Biochemist: The target is a DUF1488 domain-containing protein: MSVYVDEGFRPCVTECATVAFRVCCDDRAQIFEVSAEALVTYCGAASKRKQDLLVAFEDAQLEILSVAAQKWTFRPTEPVRLGLDEFRMVRH

The starting nanobody, numbered sequentially along its chain, is: QLQLVESGGGLVQAGGSMRLSCAASGSLINYPVGWHRQAPGKQRELVAAILNDLTRYDDSVKGRFTISRDNTKNTVYLQMNSLKVEDTAVYYCARRDFGIGRIYDYWGQGTQVTVSS

Predicted complex (target, then binder):
Amino acid sequence: MSVYVDEGFRPCVTECATVAFRVCCDDRAQIFEVSAEALVTYCGAASKRKQDLLVAFEDAQLEILSVAAQKWTFRPTEPVRLGLDEFRMVRH
Amino acid sequence: QLQLVESGGGLVQAGGSMRLSCAASGSLINYPVGWHRQAPGKQRELVAAILNDLTRYDDSVKGRFTISRDNTKNTVYLQMNSLKVEDTAVYYCARRDFGIGRIYDYWGQGTQVTVSS
């Protein structure tokens, strides 16, 4: 069993200042959104500019995926948001 | 201070295999650990990374390199198969710490990998 970022879904910056991405787990997939604030605070984004957010997403992809996996929703009806609290809670 | 020591490098003919080891003086559990490489005159680049059960590879090494870990030995491995001359570089192991507002990496000293044709 593996969890990975779906390369078939191009990460993009949303109108809500998040980076949207898709995570695959077995035969299921979910859309997640990581906030710009989390990217700046925990993922090394240089600013909240679109390109800086995308670079930080790529550079910290394993960290972001680890947080996403802990917030995997059994029956998603909309993208799951990963903000400051979600990153803070993943650290033991 | 955390110490990382790379080993296993050397000279190998193209098409050959080699396994690198990164031994840590402390735990690697819940920390991203990456293998990076730097060829002469080029910038250091990420080759592969592991965080617990999650792995990621640069496109240039997918299918040829495998990163793995042994938590009982605080060691991360890079198995390199089907080596090419362009894989020649100094390979570095790094542990990334999660910091608020800052990412900090602990680096090893590097081990030379030379692939001859």

Structural biologist: All structures and outcomes here are computed predictions, plausible but unconfirmed by measurement.

Biochemist: In the binder's CDR2, Leu51 rests against target Leu62. Could you tell me whether Leu51Ile improves affinity?

Structural biologist: No, predicted affinity drops, and no reliable binding pose emerges. Isoleucine is just as hydrophobic but branches nearer the backbone, so shape probably matters against this target helix. Leu51 stays.

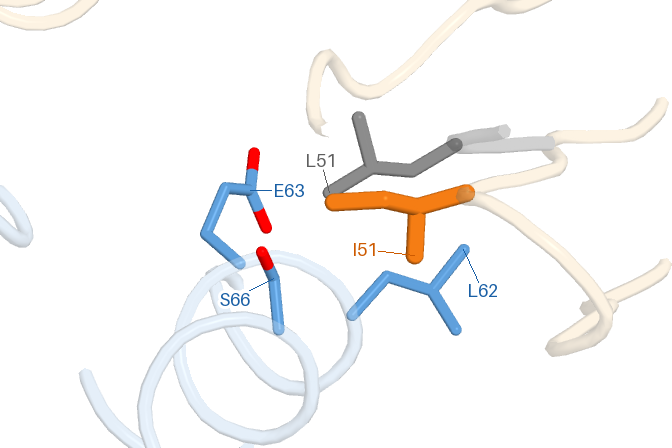
Leu51Ile beside target Leu62, Glu63 and Ser66, with the old side chain gray, the new one orange and target residues blue. Throughout, dashed lines are the polar contacts of just the one model drawn; the discussion ignores those that don't recur across predictions.

Biochemist: Leu54, also in CDR2, lies against target Leu65 and Ser66. Is Leu54Trp beneficial, detrimental or neutral?

Structural biologist: Detrimental in the prediction, so Leu54 stays. The binder cannot be placed with confidence, perhaps because the indole is too bulky for this spot on the helix.

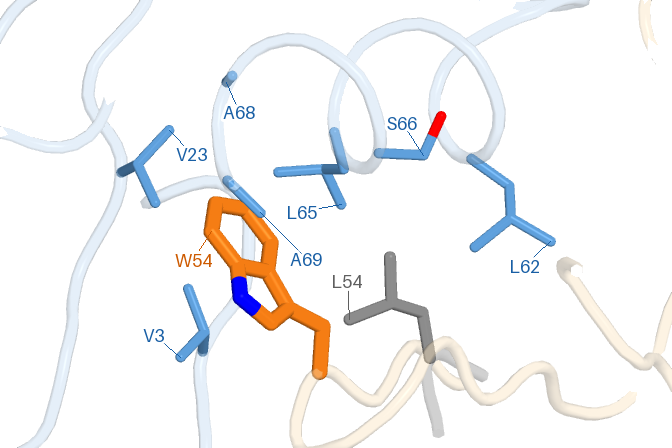
Leu54Trp near target Val3, Leu62, Leu65 and Ser66.

Biochemist: Pro32 in CDR1 touches target Glu63. Give me a call on Pro32Lys: keep, cut or indifferent?

Structural biologist: Keep; predicted binding improves, making this the running best. Lysine lies against target Leu62 and Glu63, forms a salt bridge with Glu63 and hydrogen-bonds to the backbone of target Asp59. Its longer reach probably helps, and its charge suits this acidic stretch.

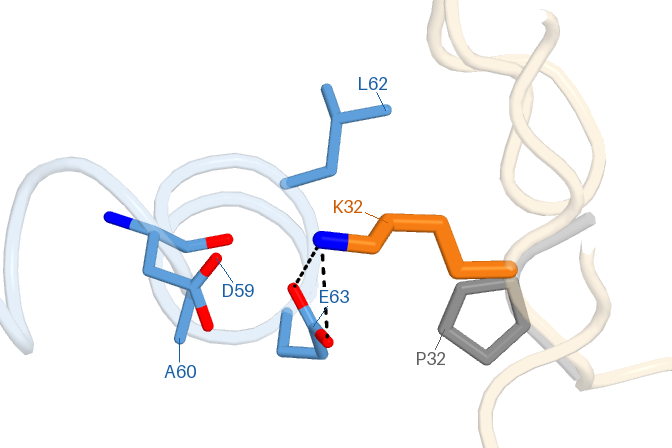
Pro32Lys with target Asp59, Ala60, Leu62 and Glu63.

Biochemist: Lys32Tyr + Ile100Pro replaces that lysine and a CDR3 residue with no stable target contact. Does affinity improve?

Structural biologist: No, predicted affinity is steady, and neither mutation is kept. Tyr32 touches only target Leu62, and binder Arg96 loses its salt bridge to target Asp59. Meanwhile, Pro100 meets target Tyr42 and binder Phe98 reaches target Ala60, so new packing may offset the lost polar contacts.

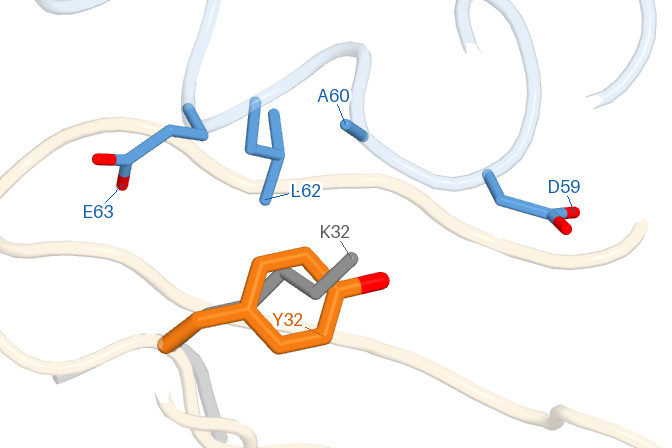
Lys32Tyr with target Asp59, Ala60, Leu62 and Glu63.

Biochemist: In the running best, CDR3's Arg96 still pairs with target Asp59. Choose a label for Arg96Phe: beneficial, detrimental or neutral.

Structural biologist: Neutral, as modelled. Phenylalanine finds no lasting contact, which suggests the salt bridge contributes little overall. Arg96 stays.

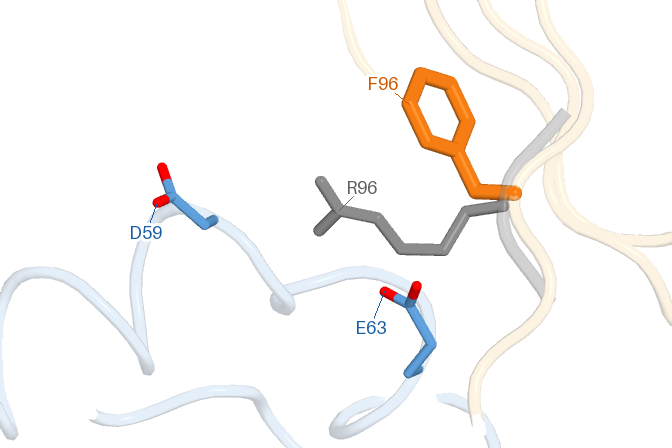
Arg96Phe near target Asp59 and Glu63.

Biochemist: Ile50 in CDR2 only grazes target Leu62. What is your call on Ile50Trp?

Structural biologist: Indifferent; predicted binding is flat, so Ile50 remains. Tryptophan also just brushes Leu62, although binder Asn52 gains a hydrogen bond to target Ser66. The extra bulk seems to add little useful packing.

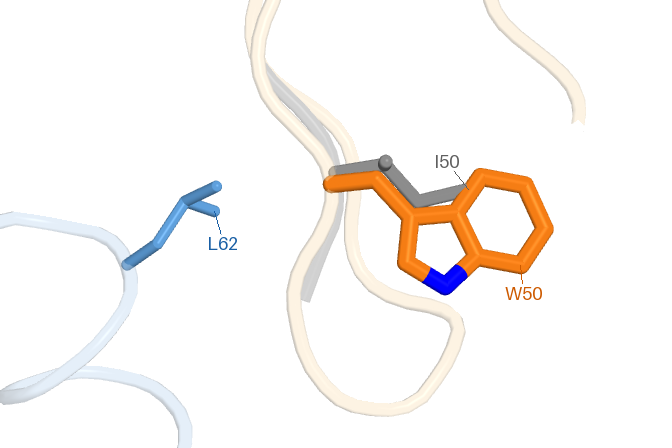
Ile50Trp beside target Leu62.

Biochemist: Binder Lys32 engages target Asp59, Leu62 and Glu63, while CDR2's Ala49 scarcely reaches that leucine. Does Lys32Tyr + Ala49Met improve affinity?

Structural biologist: No, predicted affinity drops sharply, and the pair is discarded. There is no dependable pose to inspect. Tyr32 is tolerated alongside Pro100, so I suspect crowding by methionine, but that mutation is not tested alone.

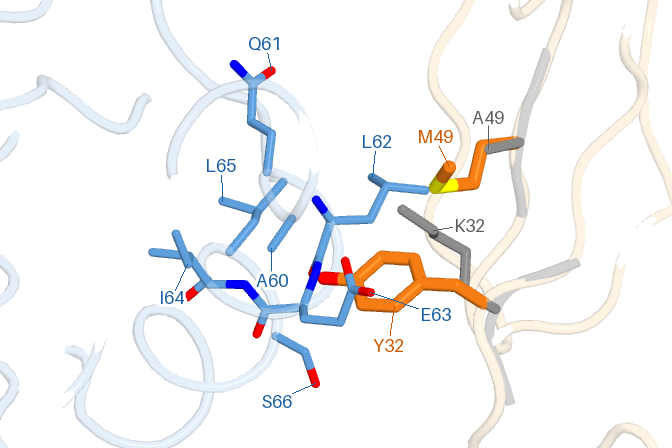
Lys32Tyr + Ala49Met laid onto the earlier design's pose, with target residues Ala60 through Ser66.

Biochemist: Asn30 in CDR1 lightly brushes target Arg91 and His92. How would you label Asn30Gly?

Structural biologist: Beneficial by prediction, and it joins Lys32 in the running best. Glycine has no consistent contact with the target, so contacts don't explain the gain. It might let the loop adopt a more comfortable backbone conformation.

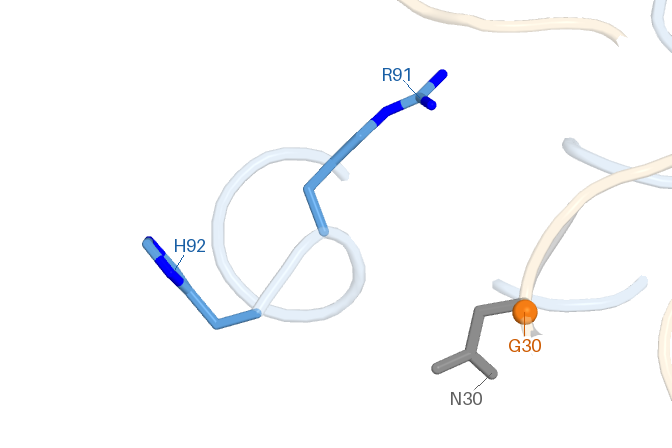
Asn30Gly near target Arg91 and His92.

Biochemist: Ile103 in CDR3 sits against the target loop at Cys43 and Gly44. Keep, cut or indifferent for Ile103Leu?

Structural biologist: Cut; modelled binding worsens. Leucine retains the Cys43 contact but loses Gly44. Moving the branch point probably spoils a close fit against the loop.

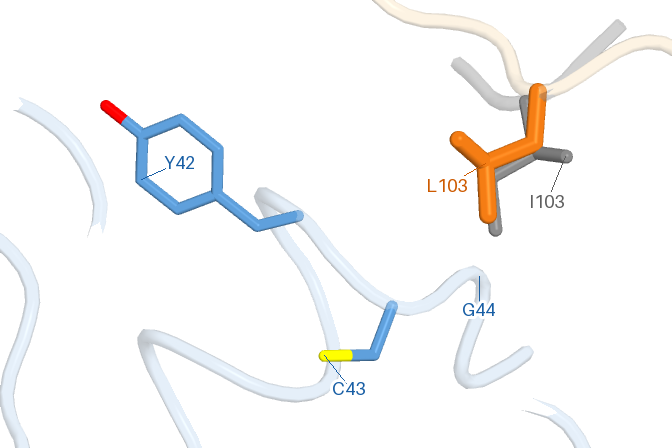
Ile103Leu with target Tyr42, Cys43 and Gly44.

Biochemist: Arg56 in CDR2 forms a salt bridge with target Glu58, hydrogen-bonds to its backbone and lies along target Gln61 and Leu62. Does Arg56Thr improve affinity?

Structural biologist: No, predicted affinity falls steeply, so Arg56 stays. Only the Leu62 contact survives. Threonine is short and uncharged, and apparently cannot replace either interaction with Glu58.

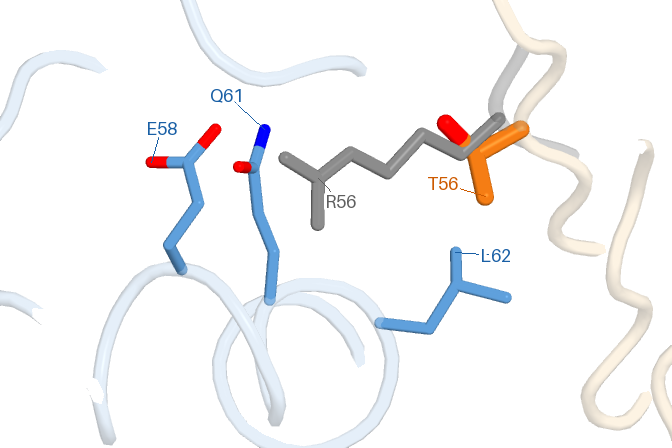
Arg56Thr with target Glu58, Gln61 and Leu62.

Biochemist: For that same arginine facing target Glu58, which label fits Arg56Asn?

Structural biologist: Strongly detrimental in the prediction, and it is dropped. Asparagine likewise touches only target Leu62. Its amide can donate hydrogen bonds, but polarity without arginine's reach and charge seems insufficient.

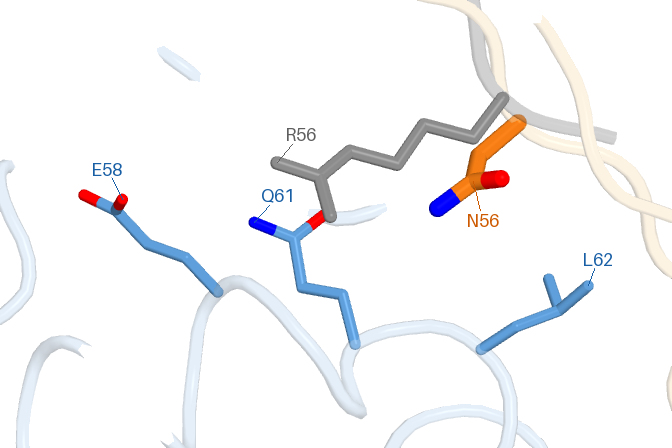
Arg56Asn with target Glu58, Gln61 and Leu62.

Biochemist: Arg56Tyr + Phe98Val changes that arginine and CDR3's Phe98, which now touches target Tyr42 and Arg91. Your call?

Structural biologist: Cut; predicted binding is much weaker. Tyr56 holds only target Leu62, while Val98 keeps target Tyr42 and makes a backbone hydrogen bond with target Arg91. Losing the grip on target Glu58 could account for the drop, though valine's share is unknown.

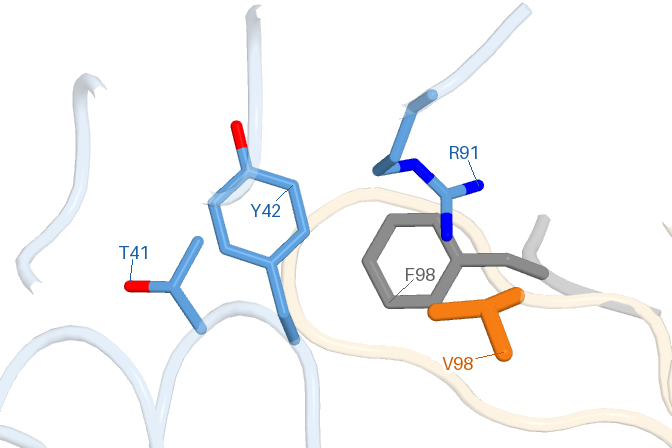
Phe98Val with target Thr41, Tyr42 and Arg91.

Biochemist: Binder Arg56 holds target Glu58, and binder Arg96 now pairs with target Asp59 and Glu63, also bonding to the former's backbone. Does Arg56Gln + Arg96Lys raise affinity?

Structural biologist: No, computed affinity drops heavily, and both arginines stay. Gln56 keeps only target Leu62, and Lys96 only the salt bridge to target Glu63. The pose shifts, bringing binder Tyr31 onto target His92 and binder Phe98 onto target Val90, and separating binder Asp59 from the similarly charged target Glu7. Those changes apparently cannot make up for the lost arginine contacts.

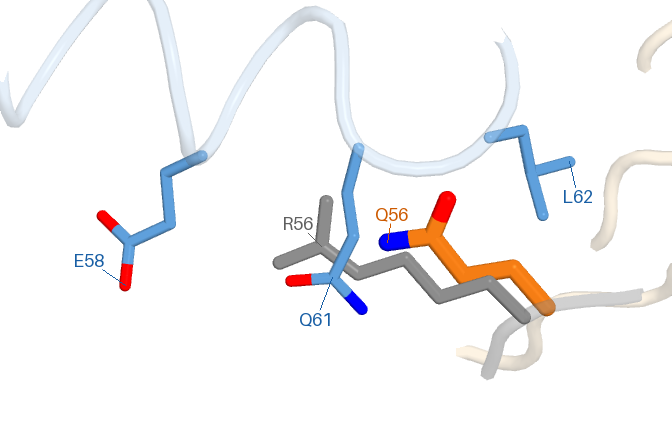
Arg56Gln with target Glu58, Gln61 and Leu62.

Biochemist: Binder Ile100 still has no regular partner on the target. Is Ile100Pro alone beneficial, detrimental or neutral?

Structural biologist: Neutral, as computed, so Ile100 remains. Proline again touches target Tyr42, to no evident advantage. That weakens the idea that it compensates for Lys32Tyr in the earlier pair; tyrosine may simply be tolerable there.

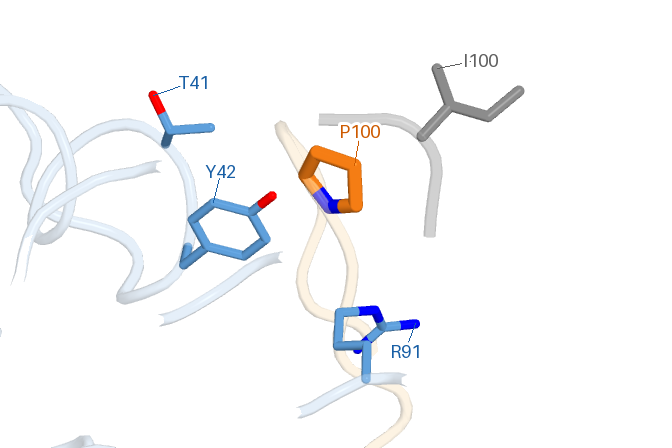
Ile100Pro near target Thr41, Tyr42 and Arg91, with the old binder laid onto the new pose.

Biochemist: Binder Leu51 now contacts target Leu62 and Glu63, and binder Phe98 contacts target Tyr42 and Arg91. Keep, cut or indifferent for Leu51Tyr + Phe98Trp?

Structural biologist: Cut; expected binding worsens greatly. Both positions keep their partners, while Tyr51 adds target Ser66 and Trp98 adds target Glu63, so the contacts don't explain the loss. The larger rings may fit awkwardly, but neither can be singled out.

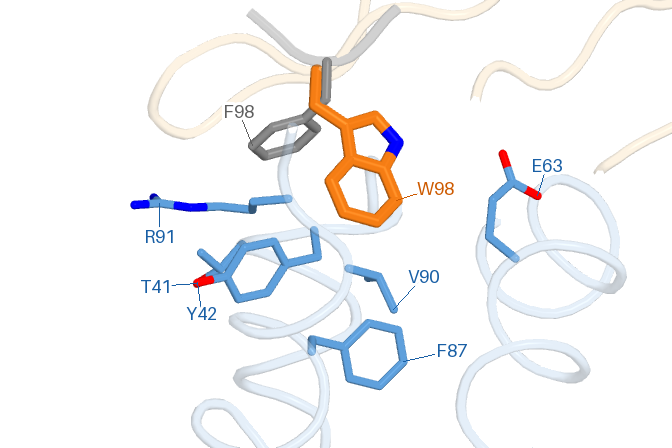
Phe98Trp among target Tyr42, Glu63, Phe87, Val90 and Arg91.

Biochemist: With that same leucine against target Leu62 and Glu63, could you tell me whether Leu51Lys improves affinity?

Structural biologist: No, predicted affinity falls a long way, and Leu51 stays. No convincing pose emerges. Despite the nearby glutamate, this site probably needs leucine's nonpolar shape, and partly burying a charge would be costly.

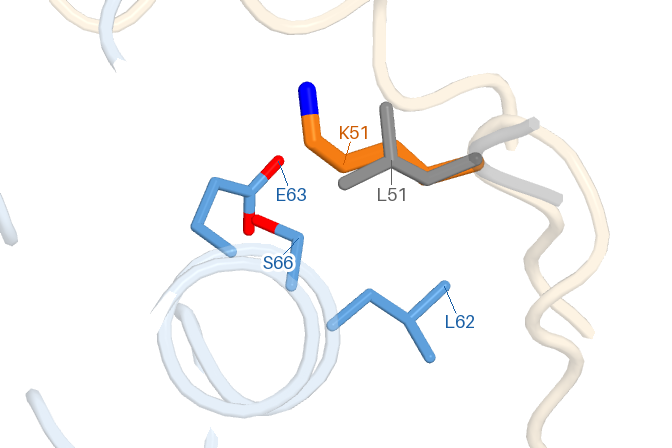
Leu51Lys beside target Leu62, Glu63 and Ser66.

Biochemist: Arg96Ile + Phe98Tyr replaces the arginine paired with target Asp59 and Glu63, and the ring touching target Tyr42 and Arg91. Which label applies?

Structural biologist: Beneficial in the prediction, and both enter the running best. Ile96 only skims target Glu63. Tyr98 settles against target Cys43, Gly44, Ala60 and Glu63, and hydrogen-bonds to the backbone of target Asp59. Its hydroxyl plausibly secures the ring between loop and helix, and the smaller Ile96 may make room, but the gain belongs to the pair.

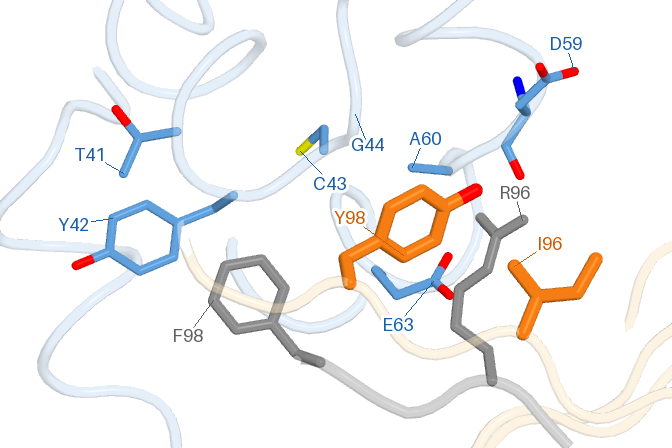
Arg96Ile + Phe98Tyr with target Tyr42, Cys43, Gly44, Asp59, Ala60 and Glu63.

Biochemist: With binder Tyr98 spanning that loop and helix, what is your call on Tyr98Asn?

Structural biologist: Cut; modelled binding worsens sharply. Asparagine touches only target Glu63, and binder Ile103 loses its contact with target Gly44. A small amide probably cannot fill the ring's space or reach the same backbone partner.

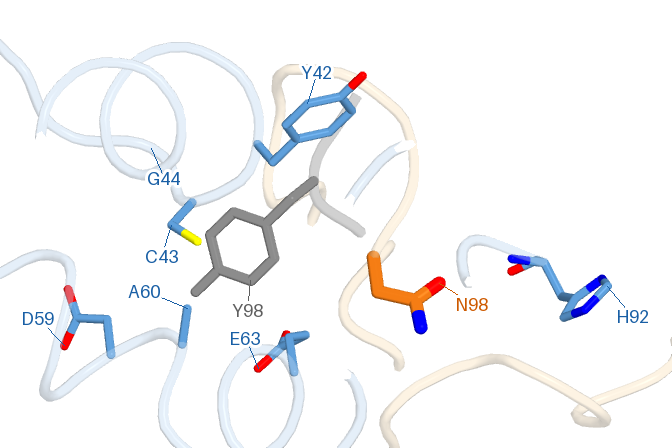
Tyr98Asn with target Cys43, Gly44, Asp59, Ala60 and Glu63.

Biochemist: Binder Arg56 still engages target Glu58, Gln61 and Leu62. Does Arg56Glu improve affinity?

Structural biologist: No, predicted affinity drops severely, so Arg56 stays. The binder has no trustworthy placement. The reversed charge would presumably turn attraction to Glu58 into repulsion.

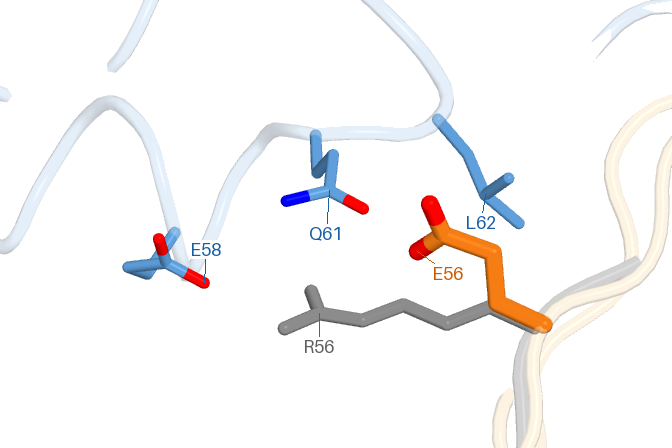
Arg56Glu laid onto the earlier design's pose, with target Glu58, Gln61 and Leu62.

Biochemist: Which design is best overall?

Structural biologist: The one carrying Asn30Gly + Pro32Lys + Arg96Ile + Phe98Tyr. It is predicted to bind far better than the starting nanobody, with moderate confidence in its interface. Its sequence is: QLQLVESGGGLVQAGGSMRLSCAASGSLIGYKVGWHRQAPGKQRELVAAILNDLTRYDDSVKGRFTISRDNTKNTVYLQMNSLKVEDTAVYYCARIDYGIGRIYDYWGQGTQVTVSS

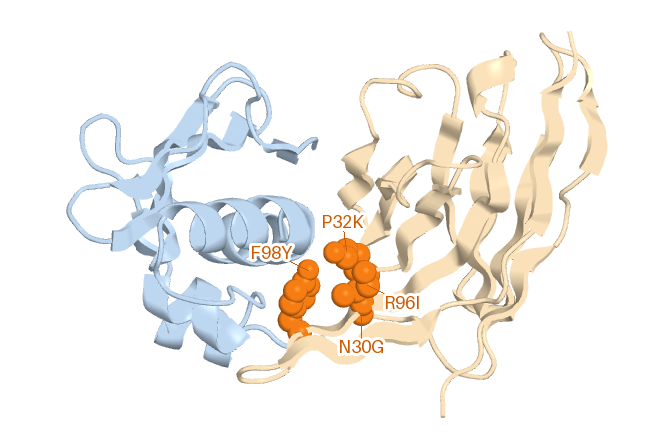
The whole final complex, with the target pale blue, the binder pale orange and side chains that differ from the start as orange spheres.

Biochemist: What does this target want from a binder?

Structural biologist: The predictions favor a binder that covers the target helix from Glu58 to Ser66, matching its acidic groups and its exposed leucines. The clearest preference is for arginine at binder position 56, reaching both the side chain and backbone of target Glu58. Leucines at binder positions 51 and 54 supply the nonpolar packing. Lysine does better than proline at 32, although its charge may not be essential.

In CDR3, they favor Tyr98 between the target's helix and loop, accompanied by Ile96, where a positive charge seems dispensable. Binder Ile103 fits against target Gly44, and in CDR1 glycine is preferred to asparagine at 30 without any lasting contact. Binder Gly101 makes a backbone hydrogen bond with target Thr41, and framework Lys62 pairs with target Glu7, though no mutation tests either.

The predictions argue against replacing Arg56, putting a charge at 51, enlarging 54 to tryptophan or shrinking Tyr98 to asparagine. Even exchanging leucine and isoleucine at 51 or 103 weakens modelled binding, so these sites seem to need a particular shape as well as hydrophobicity.